Nanobody variants against transmembrane protein 256 homolog

The target is transmembrane protein 256 homolog from Mesangiospermae: MRMVIPTDPMLWHKVAAVSGVAALGLGTYGAHMFRPQNPRYKEIWQTASLYHLVHTAALVGAPITKRPNIFGGLLTTGIVLFSGTCYTVAYLEDRKFSSPAPIGGFAFIAAWASLLF

The starting nanobody, numbered sequentially along its chain, is: EVQLVESGGRLVRTGGSLRLSCAASGRTEGIIAMGWFRQAPGKEREVVAAIVPVIGATWHADFVKGRFTISRDNAKNTVYLQMNSLKPEDTAVYYCAAIAIVGDFSPSFYWGQGTQVTVSS

Backbone model:
């Protein structure tokens, strides 16, 4: 018997909620507890936090878009790869792990562009 | 089902210019974004420039701003990277990339094979 998992009509709201709580937690950490030796990494953390929050807010709107799974999926990909990578690089103070970030940035561009289709 | 073929990479001298081309074929009507990435030996792949073809909006990385320009041919699914004032540090394999909606409306990432650009002193 094949089980079919129904599509949750609130999927992108739930993803946005989880991402938003994470973004506030990571933003609070960045503001109050993150003290890197090189202050450039605090700037990288702040960029990660900004993009994380902005695109999380955009996820709340995904269900009213023409293609929610495209918009939501690409935004989520961007958050994980861009912001997630930037947080990791900043925390470790090591750019060795930065290679997923450009792909995340490209995914963000594509997310916004998808609204034109 | 989108195929990307890059061309135009070659050896050029410092200060020279070069234009790369990326021809998209297959089911291209769903392409929502195209871009250029590069990867130098021993280094991470990095985004160079991106374009949203339907509206012509472009973005360029800071390290190439003023030197490289992404553009498209309005009549073709071809994207170009005009590279001016080339430096030895621009030596890399340049890859074309696309994001497209194909088939069941799922987004798909496509990569070309890469074209080598070598900038000599």
């Amino acid at each position: 018997m094949r089980m079919v998992i129904p599509t949750d009509p609130m999927l992108w709201h739930k993803v946005a909620a989880v991402s938003g709580v994470a973004a506030l937690g990571l933003g609070t950490y960045g503001a109050h507890m993150f003290r890197p030796q090189n202050p450039r990494y605090k700037e990288i953390w702040q960029t990660a936090s900004l993009y994380h929050l902005v695109h999380t807010a955009a996820l709340v709107g995904a269900p009213i878009t023409k293609r929610p799974n495209i918009f939501g999926g690409l935004l989520t990909t961007g958050i994980v790869l861009f912001s997630g990578t930037c947080y990791t690089v900043a925390y470790l103070e090591d750019r060795k792990f930065s290679s997923p970030a450009p792909i995340g940035g490209f995914a963000f561009i594509a997310a916004w562009a998808s609204l034109l289709f | 089902e989108v195929q990307l073929v890059e061309s135009g990479g070659r050896l050029v001298r410092t200060g020279g210019s070069l234009r790369l081309s990326c021809a998209a074929s297959g089911r291209t009507e769903g392409i929502i974004a195209m871009g250029w990435f590069r990867q130098a030996p021993g280094k991470e792949r990095e985004v160079v420039a991106a374009i949203v073809p339907v509206i012509g909006a472009t973005w360029h990385a800071d390290f190439v701003k003023g030197r490289f320009t992404i553009s498209r041919d309005n009549a073709k699914n071809t994207v170009y990277l005009q590279m001016n004032s080339l430096k030895p540090e621009d030596t890399a394999v340049y890859y074309c990339a696309a994001i497209a909606i194909v088939g069941d409306f799922s987004p798909s990432f496509y990569w070309g094979q890469g074209t080598q650009v070598t900038v000599s002193s």

All structures and binding effects described here are computed predictions, and none has been checked by experiment.

The first design mutates Phe105 to His in the binder's CDR3 and ranks about level with the start. Neither molecule docks in a reliable orientation, so there are no contacts to compare. The start remains the current lead.

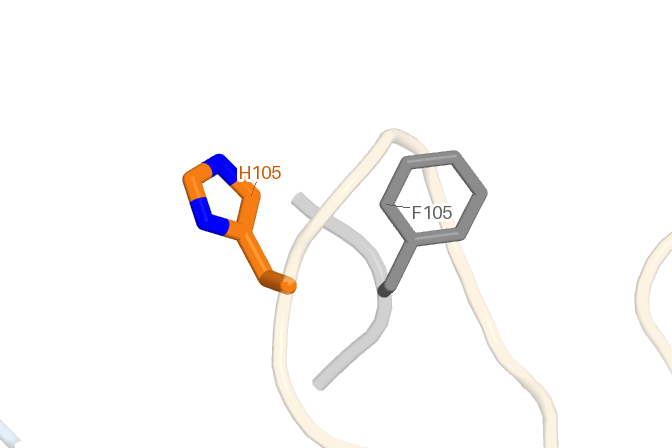
Phe105 to His, with the old side chain gray and the new one orange; target residues, blue in close-ups, are too distant to appear here. Only one of the repeated predictions is pictured each time, with dashes for its possible hydrogen bonds; the discussion ignores those that don't recur across predictions.

Mutating Ile99 to Met, also in CDR3, is predicted to impair binding. The placement on the target is still uncertain, so the model offers no structural explanation.

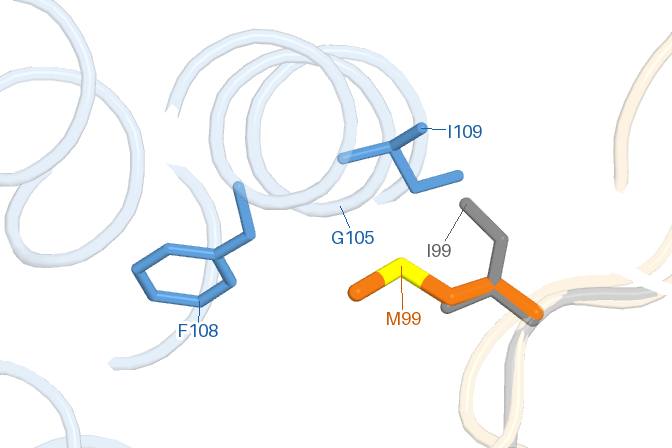
Ile99 to Met, with target Gly105, Phe108 and Ile109.

The next design combines Glu29 to Trp in CDR1 with Ala97 to Ile in CDR3, and it ranks lower. Both mutations add hydrophobic bulk, but neither can be singled out, and the binder again lacks a dependable orientation.

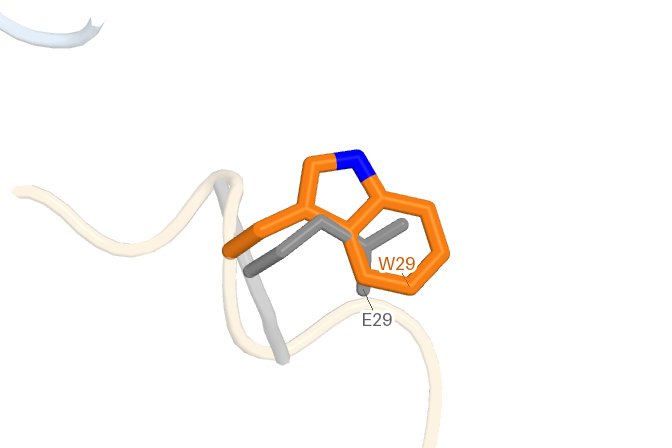
Glu29 to Trp, with no target residue near enough to show.

Val54 to Lys, in CDR2, ranks far higher and becomes the current lead. The binder now takes a defined position, with Lys54 lying against Phe117, the target's last residue. Lysine's long hydrocarbon stem can cover an aromatic ring while its charged tip stays in water, which may suit this spot better than a short valine.

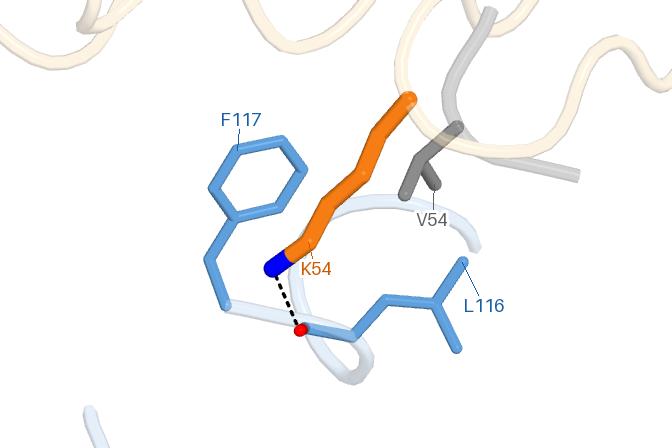
Val54 to Lys, with target Leu116 and Phe117.

On that background, Phe105 to Asp is predicted to improve binding and is carried forward. The phenylalanine only grazes target Asn69, whereas the aspartate makes light contact with target Arg67, Asn69 and Ile70. The likely benefit is that a little-used hydrophobic ring gives way to a negative charge near the arginine.

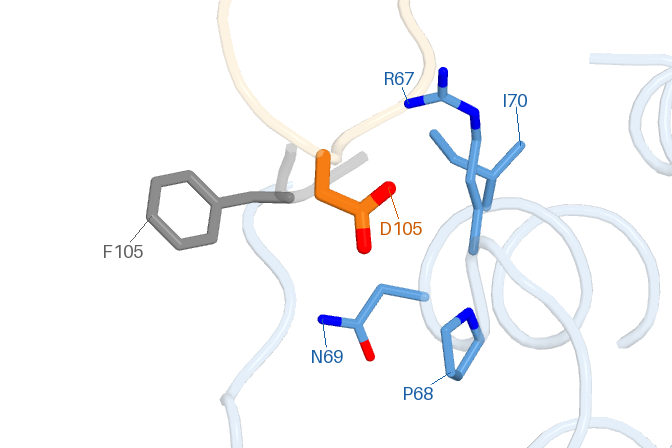
Phe105 to Asp, with target Arg67, Pro68, Asn69 and Ile70.

Pairing Ile99 to Phe with Asp105 to Asn gives a design that ranks far lower. Ile99 rests against target Leu74, Phe106 and Ala110, and the ring that replaces it loses Phe106. Asn105 hydrogen-bonds to target Arg67 but carries no charge. Binder Phe109 picks up target Phe106, while binder Ile32 and Ala33 leave target Ala110 and binder Phe37 leaves target Ile103. Disturbed packing, the missing charge or both could be responsible.

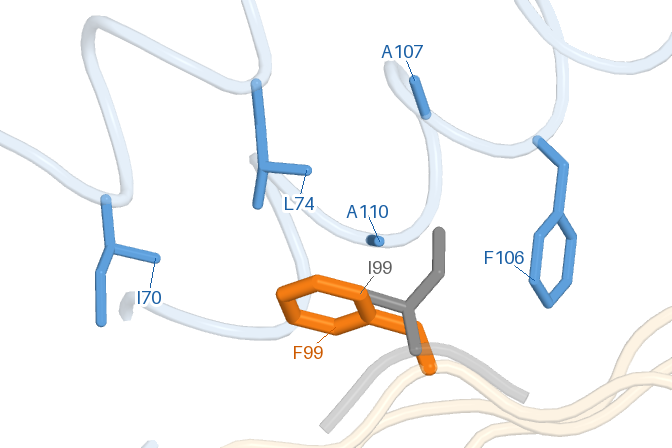
Ile99 to Phe, with target Ile70, Leu74, Phe106, Ala107 and Ala110.

Phe109 to Tyr, in CDR3, ranks lower than the current lead. The phenylalanine contacts target Met1, Leu74 and Ala107 and shares a main-chain hydrogen bond with Met1. Tyrosine instead lies against target Ile103 and Phe106 and hydrogen-bonds to the backbone of Ile103 and Ala107. These new bonds apparently fail to repay the lost contacts and the cost of bringing a hydroxyl onto a nonpolar surface.

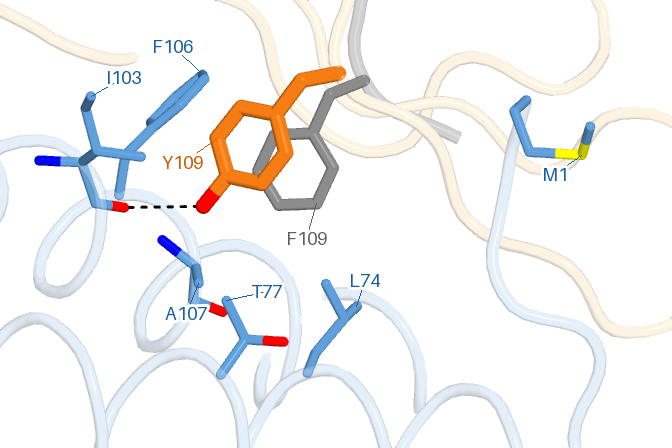
Phe109 to Tyr, with target Met1, Leu74, Ile103, Phe106 and Ala107.

At the same position, Phe109 to Val is predicted to impair binding severely. Valine keeps no lasting hold on the target, and binder Phe37, Ala97 and Ile99 lose target Ile103, Phe106 and Leu74, respectively. This suggests that the ring both spans the gap and supports the packing around it.

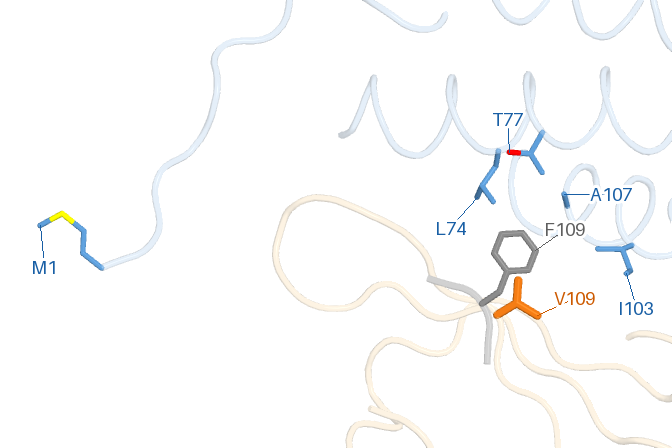
Phe109 to Val, with target Met1, Leu74, Thr77, Ile103 and Ala107.

Ser106 to Ile, in CDR3, leaves the ranking essentially unchanged and is not kept. The serine's hydrogen bond to the backbone of target Met3 is traded for a glancing contact with target Ile70, and binder Trp59 comes away from target Ile109. Either the lost contacts matter little or the changes offset each other.

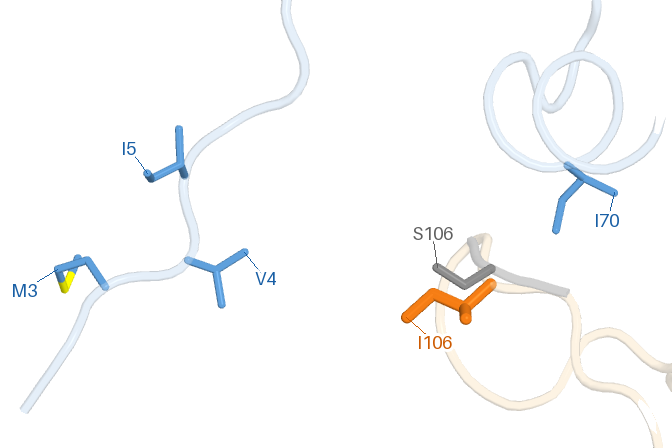
Ser106 to Ile, with target Met3, Val4, Ile5 and Ile70.

A design with Ile32 to Leu in CDR1 and Gly103 to Ser in CDR3 ranks higher, and both mutations pass into the current lead. Leucine covers the same target residues as isoleucine: Ala110, Ala113, Ser114 and Phe117. Serine brushes target Ile70, where glycine makes no consistent contact. Binder Lys54 exchanges a hydrogen bond to the backbone of target Leu116 for packing against that residue, and binder Phe109 loses target Ala107. Leucine may fit the helix face better, or serine may steady the loop, but their effects cannot be separated.

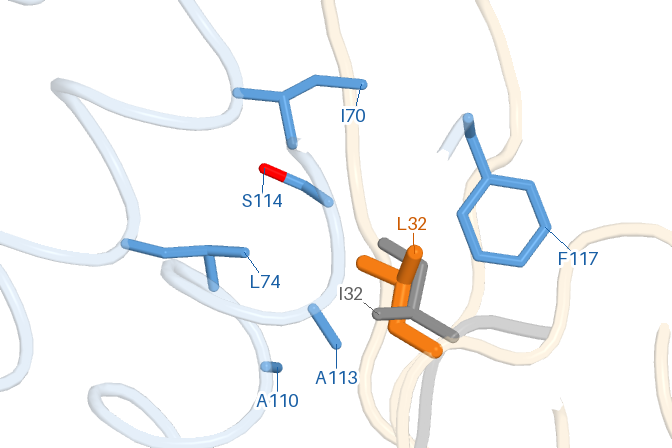
Ile32 to Leu, with target Ala110, Ala113, Ser114 and Phe117.

With Leu32 to Tyr, the design ranks far lower. Tyrosine keeps target Ser114 and Phe117, reaches Ile70 and hydrogen-bonds to Arg67, but it abandons Ala110 and Ala113. Binder Lys54 also loses target Leu116, and binder Ile101 loses target Arg67 and Phe117. The phenol seems too long to sit over the two alanines and probably displaces its neighbors.

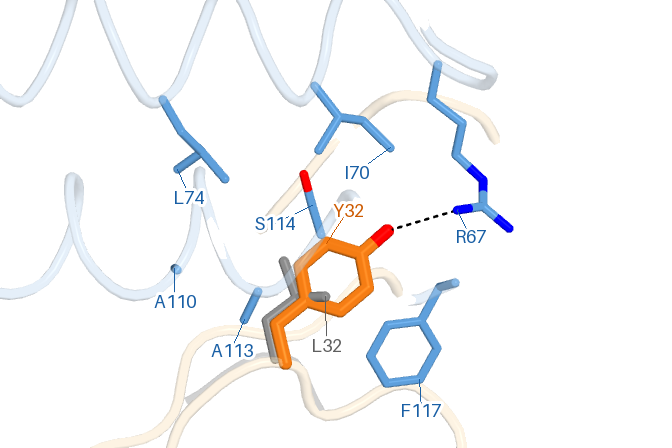
Leu32 to Tyr, with target Arg67, Ile70, Ala110, Ala113, Ser114 and Phe117.

Two charge reversals, Lys54 to Asp and Asp105 to Arg, are together predicted to impair binding greatly. The shorter Asp54 retains target Phe117 but not Leu116. Asp105, in the current lead, contacts and hydrogen-bonds to target Asn69, whereas arginine merely skims Ile70. Binder Leu32 loses target Ala113 and binder Ile101 loses target Arg67 and Phe117, although binder Phe109 gains target Ile103. Shorter reach at 54 and repulsion between Arg105 and target Arg67 are both plausible causes.

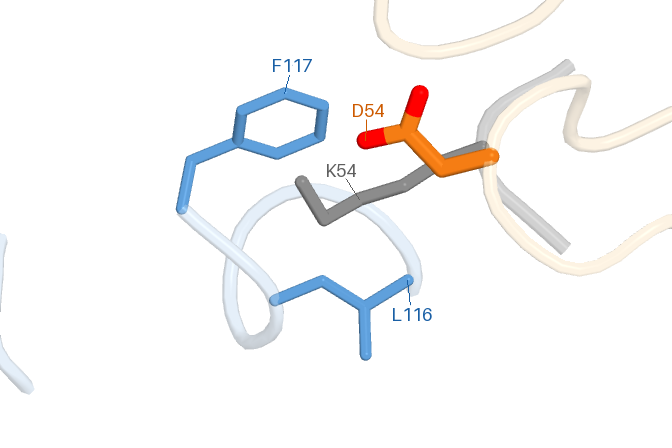
Lys54 to Asp, with target Leu116 and Phe117.

Ile99 to Phe, this time alone, ranks lower. The ring keeps target Leu74, Phe106 and Ala110 and adds Ala107. Around it, however, binder Ala97 loses target Phe106, binder Phe109 shifts from target Leu74 to Phe106, and the salt bridge from binder Asp104 to target Arg67 breaks. The larger residue appears to gain contact at its neighbors' expense.

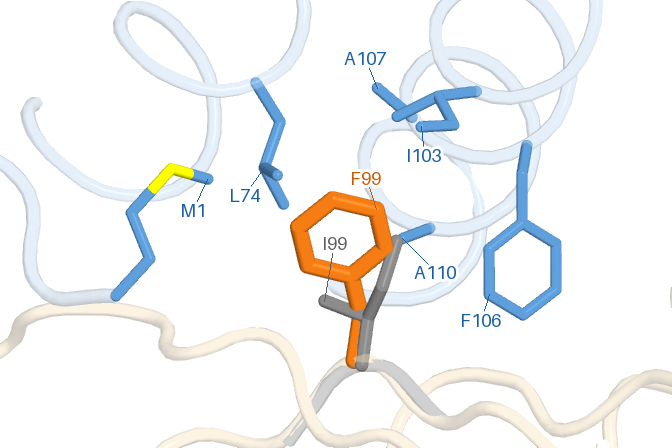
Ile99 to Phe, with target Leu74, Ile103, Phe106, Ala107 and Ala110.

Further along CDR3, Ile101 to Phe makes little difference to predicted binding, so the current lead stands. Both side chains lie against target Arg67, Ile70 and Phe117. Binder Asp104 gains packing against target Arg67, while binder Phe109 loses target Leu74. There seems to be room for a ring here, but no advantage in one.

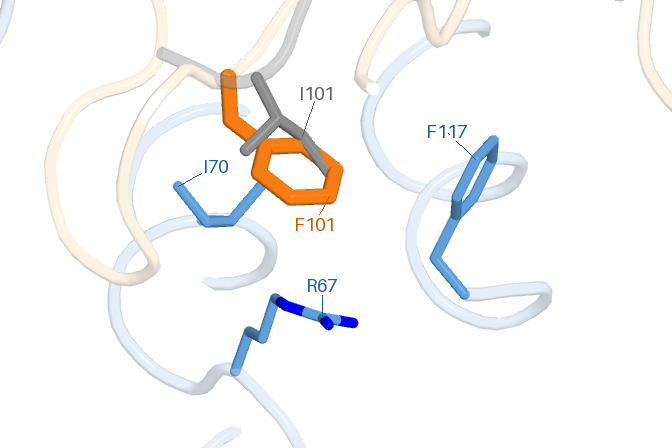
Ile101 to Phe, with target Arg67, Ile70 and Phe117.

Ala33 to Phe together with Gly35 to Leu, both in CDR1, ranks far lower. In the current lead, Ala33 sits against target Phe106 and Ala110, and Gly35 just reaches Phe106. With both enlarged, the binder can no longer be placed reliably, probably because the added bulk fills space that the target helix needs.

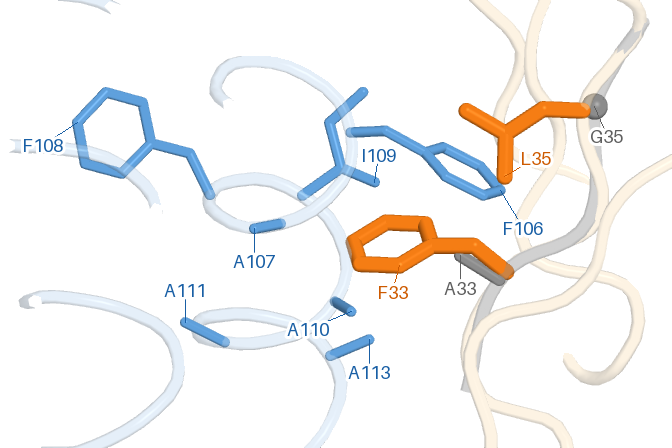
Ala33 to Phe and Gly35 to Leu, with target Phe106 through Ala111 and Ala113.

Combining Ala33 to Trp with Pro107 to Phe in CDR3 is predicted to impair binding sharply. Trp33 keeps the alanine's partners and hydrogen-bonds to the backbone of target Phe106. Phe107 keeps the proline's contacts with target Ile70 and Leu74, adding Gly73 and Met3, the latter with a main-chain hydrogen bond. Binder Val47 and Asp104 also gain packing, but binder Phe37, Glu44 and Val52 part from target Pro102, Ser99 and Ala113, respectively. One or both large rings may wedge the rest of the interface open.

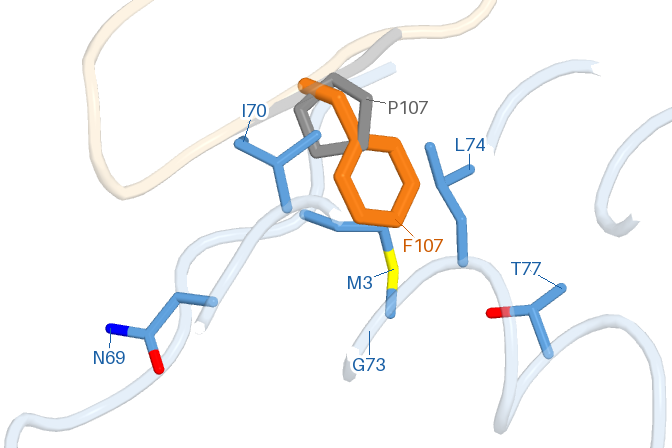
Pro107 to Phe, with target Met3, Ile70, Gly73 and Leu74.

Ile99 to Tyr ranks far lower. Like phenylalanine, tyrosine adds target Ala107 to the isoleucine's contacts, while binder Ala97 loses target Phe106 and binder Phe109 moves from target Leu74 to Phe106. Crowding is again the likely problem, perhaps made worse by a hydroxyl in hydrophobic surroundings.

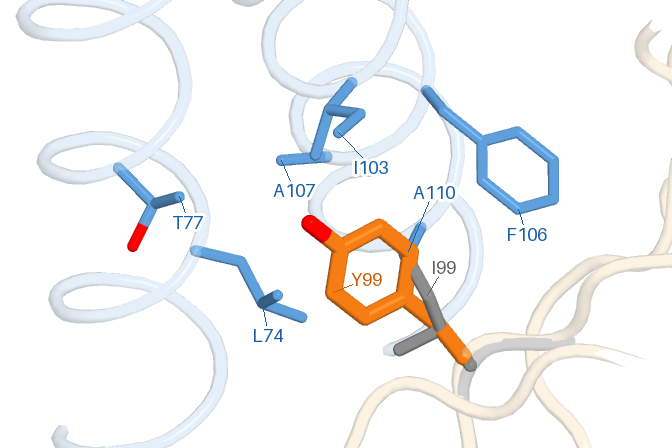
Ile99 to Tyr, with target Leu74, Thr77, Ile103, Phe106, Ala107 and Ala110.

The best design overall carries Ile32 to Leu, Val54 to Lys, Gly103 to Ser and Phe105 to Asp. It ranks far higher than the start, and its interface is modeled with confidence. Its sequence is: EVQLVESGGRLVRTGGSLRLSCAASGRTEGILAMGWFRQAPGKEREVVAAIVPKIGATWHADFVKGRFTISRDNAKNTVYLQMNSLKPEDTAVYYCAAIAIVSDDSPSFYWGQGTQVTVSS

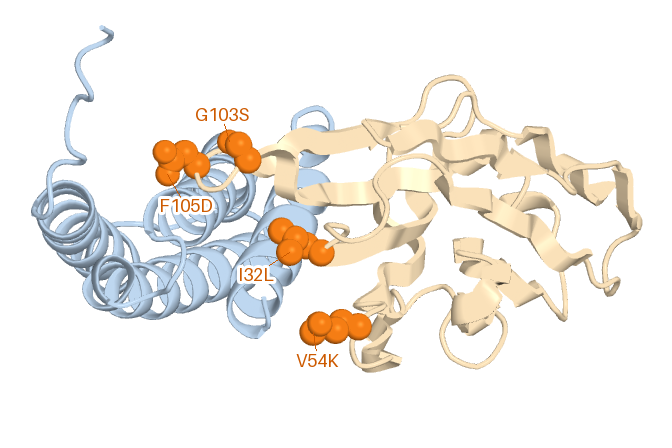
The whole final complex, with the target pale blue, the binder pale orange and the side chains that differ from the start as orange spheres.

The predictions favor a binder that lays closely fitting nonpolar side chains on the target's helices, around Ile70, Leu74, Phe106, Ala110 and Ala113. On the binder, that means leucine at 32, isoleucine at 99 and phenylalanine at 109, with small residues at 33 and 35 and either isoleucine or phenylalanine at 101. Binder Ala50, Val52, Ala97 and Pro107 fill out this surface, and framework Phe37, Glu44 and Val47 extend it to target Ser99 and Pro102.

Around that core, the models favor lysine at binder position 54, against target Leu116 and Phe117, and aspartates at 104 and 105, facing target Arg67 and Asn69. They disfavor aromatics at 99, tyrosine at 32, and tyrosine or valine at 109. On the evidence of paired mutations, they also disfavor reversing the charges at 54 and 105, or enlarging 33 along with 35 or 107. An extra contact or hydrogen bond is generally not predicted to help when it unsettles the neighboring packing.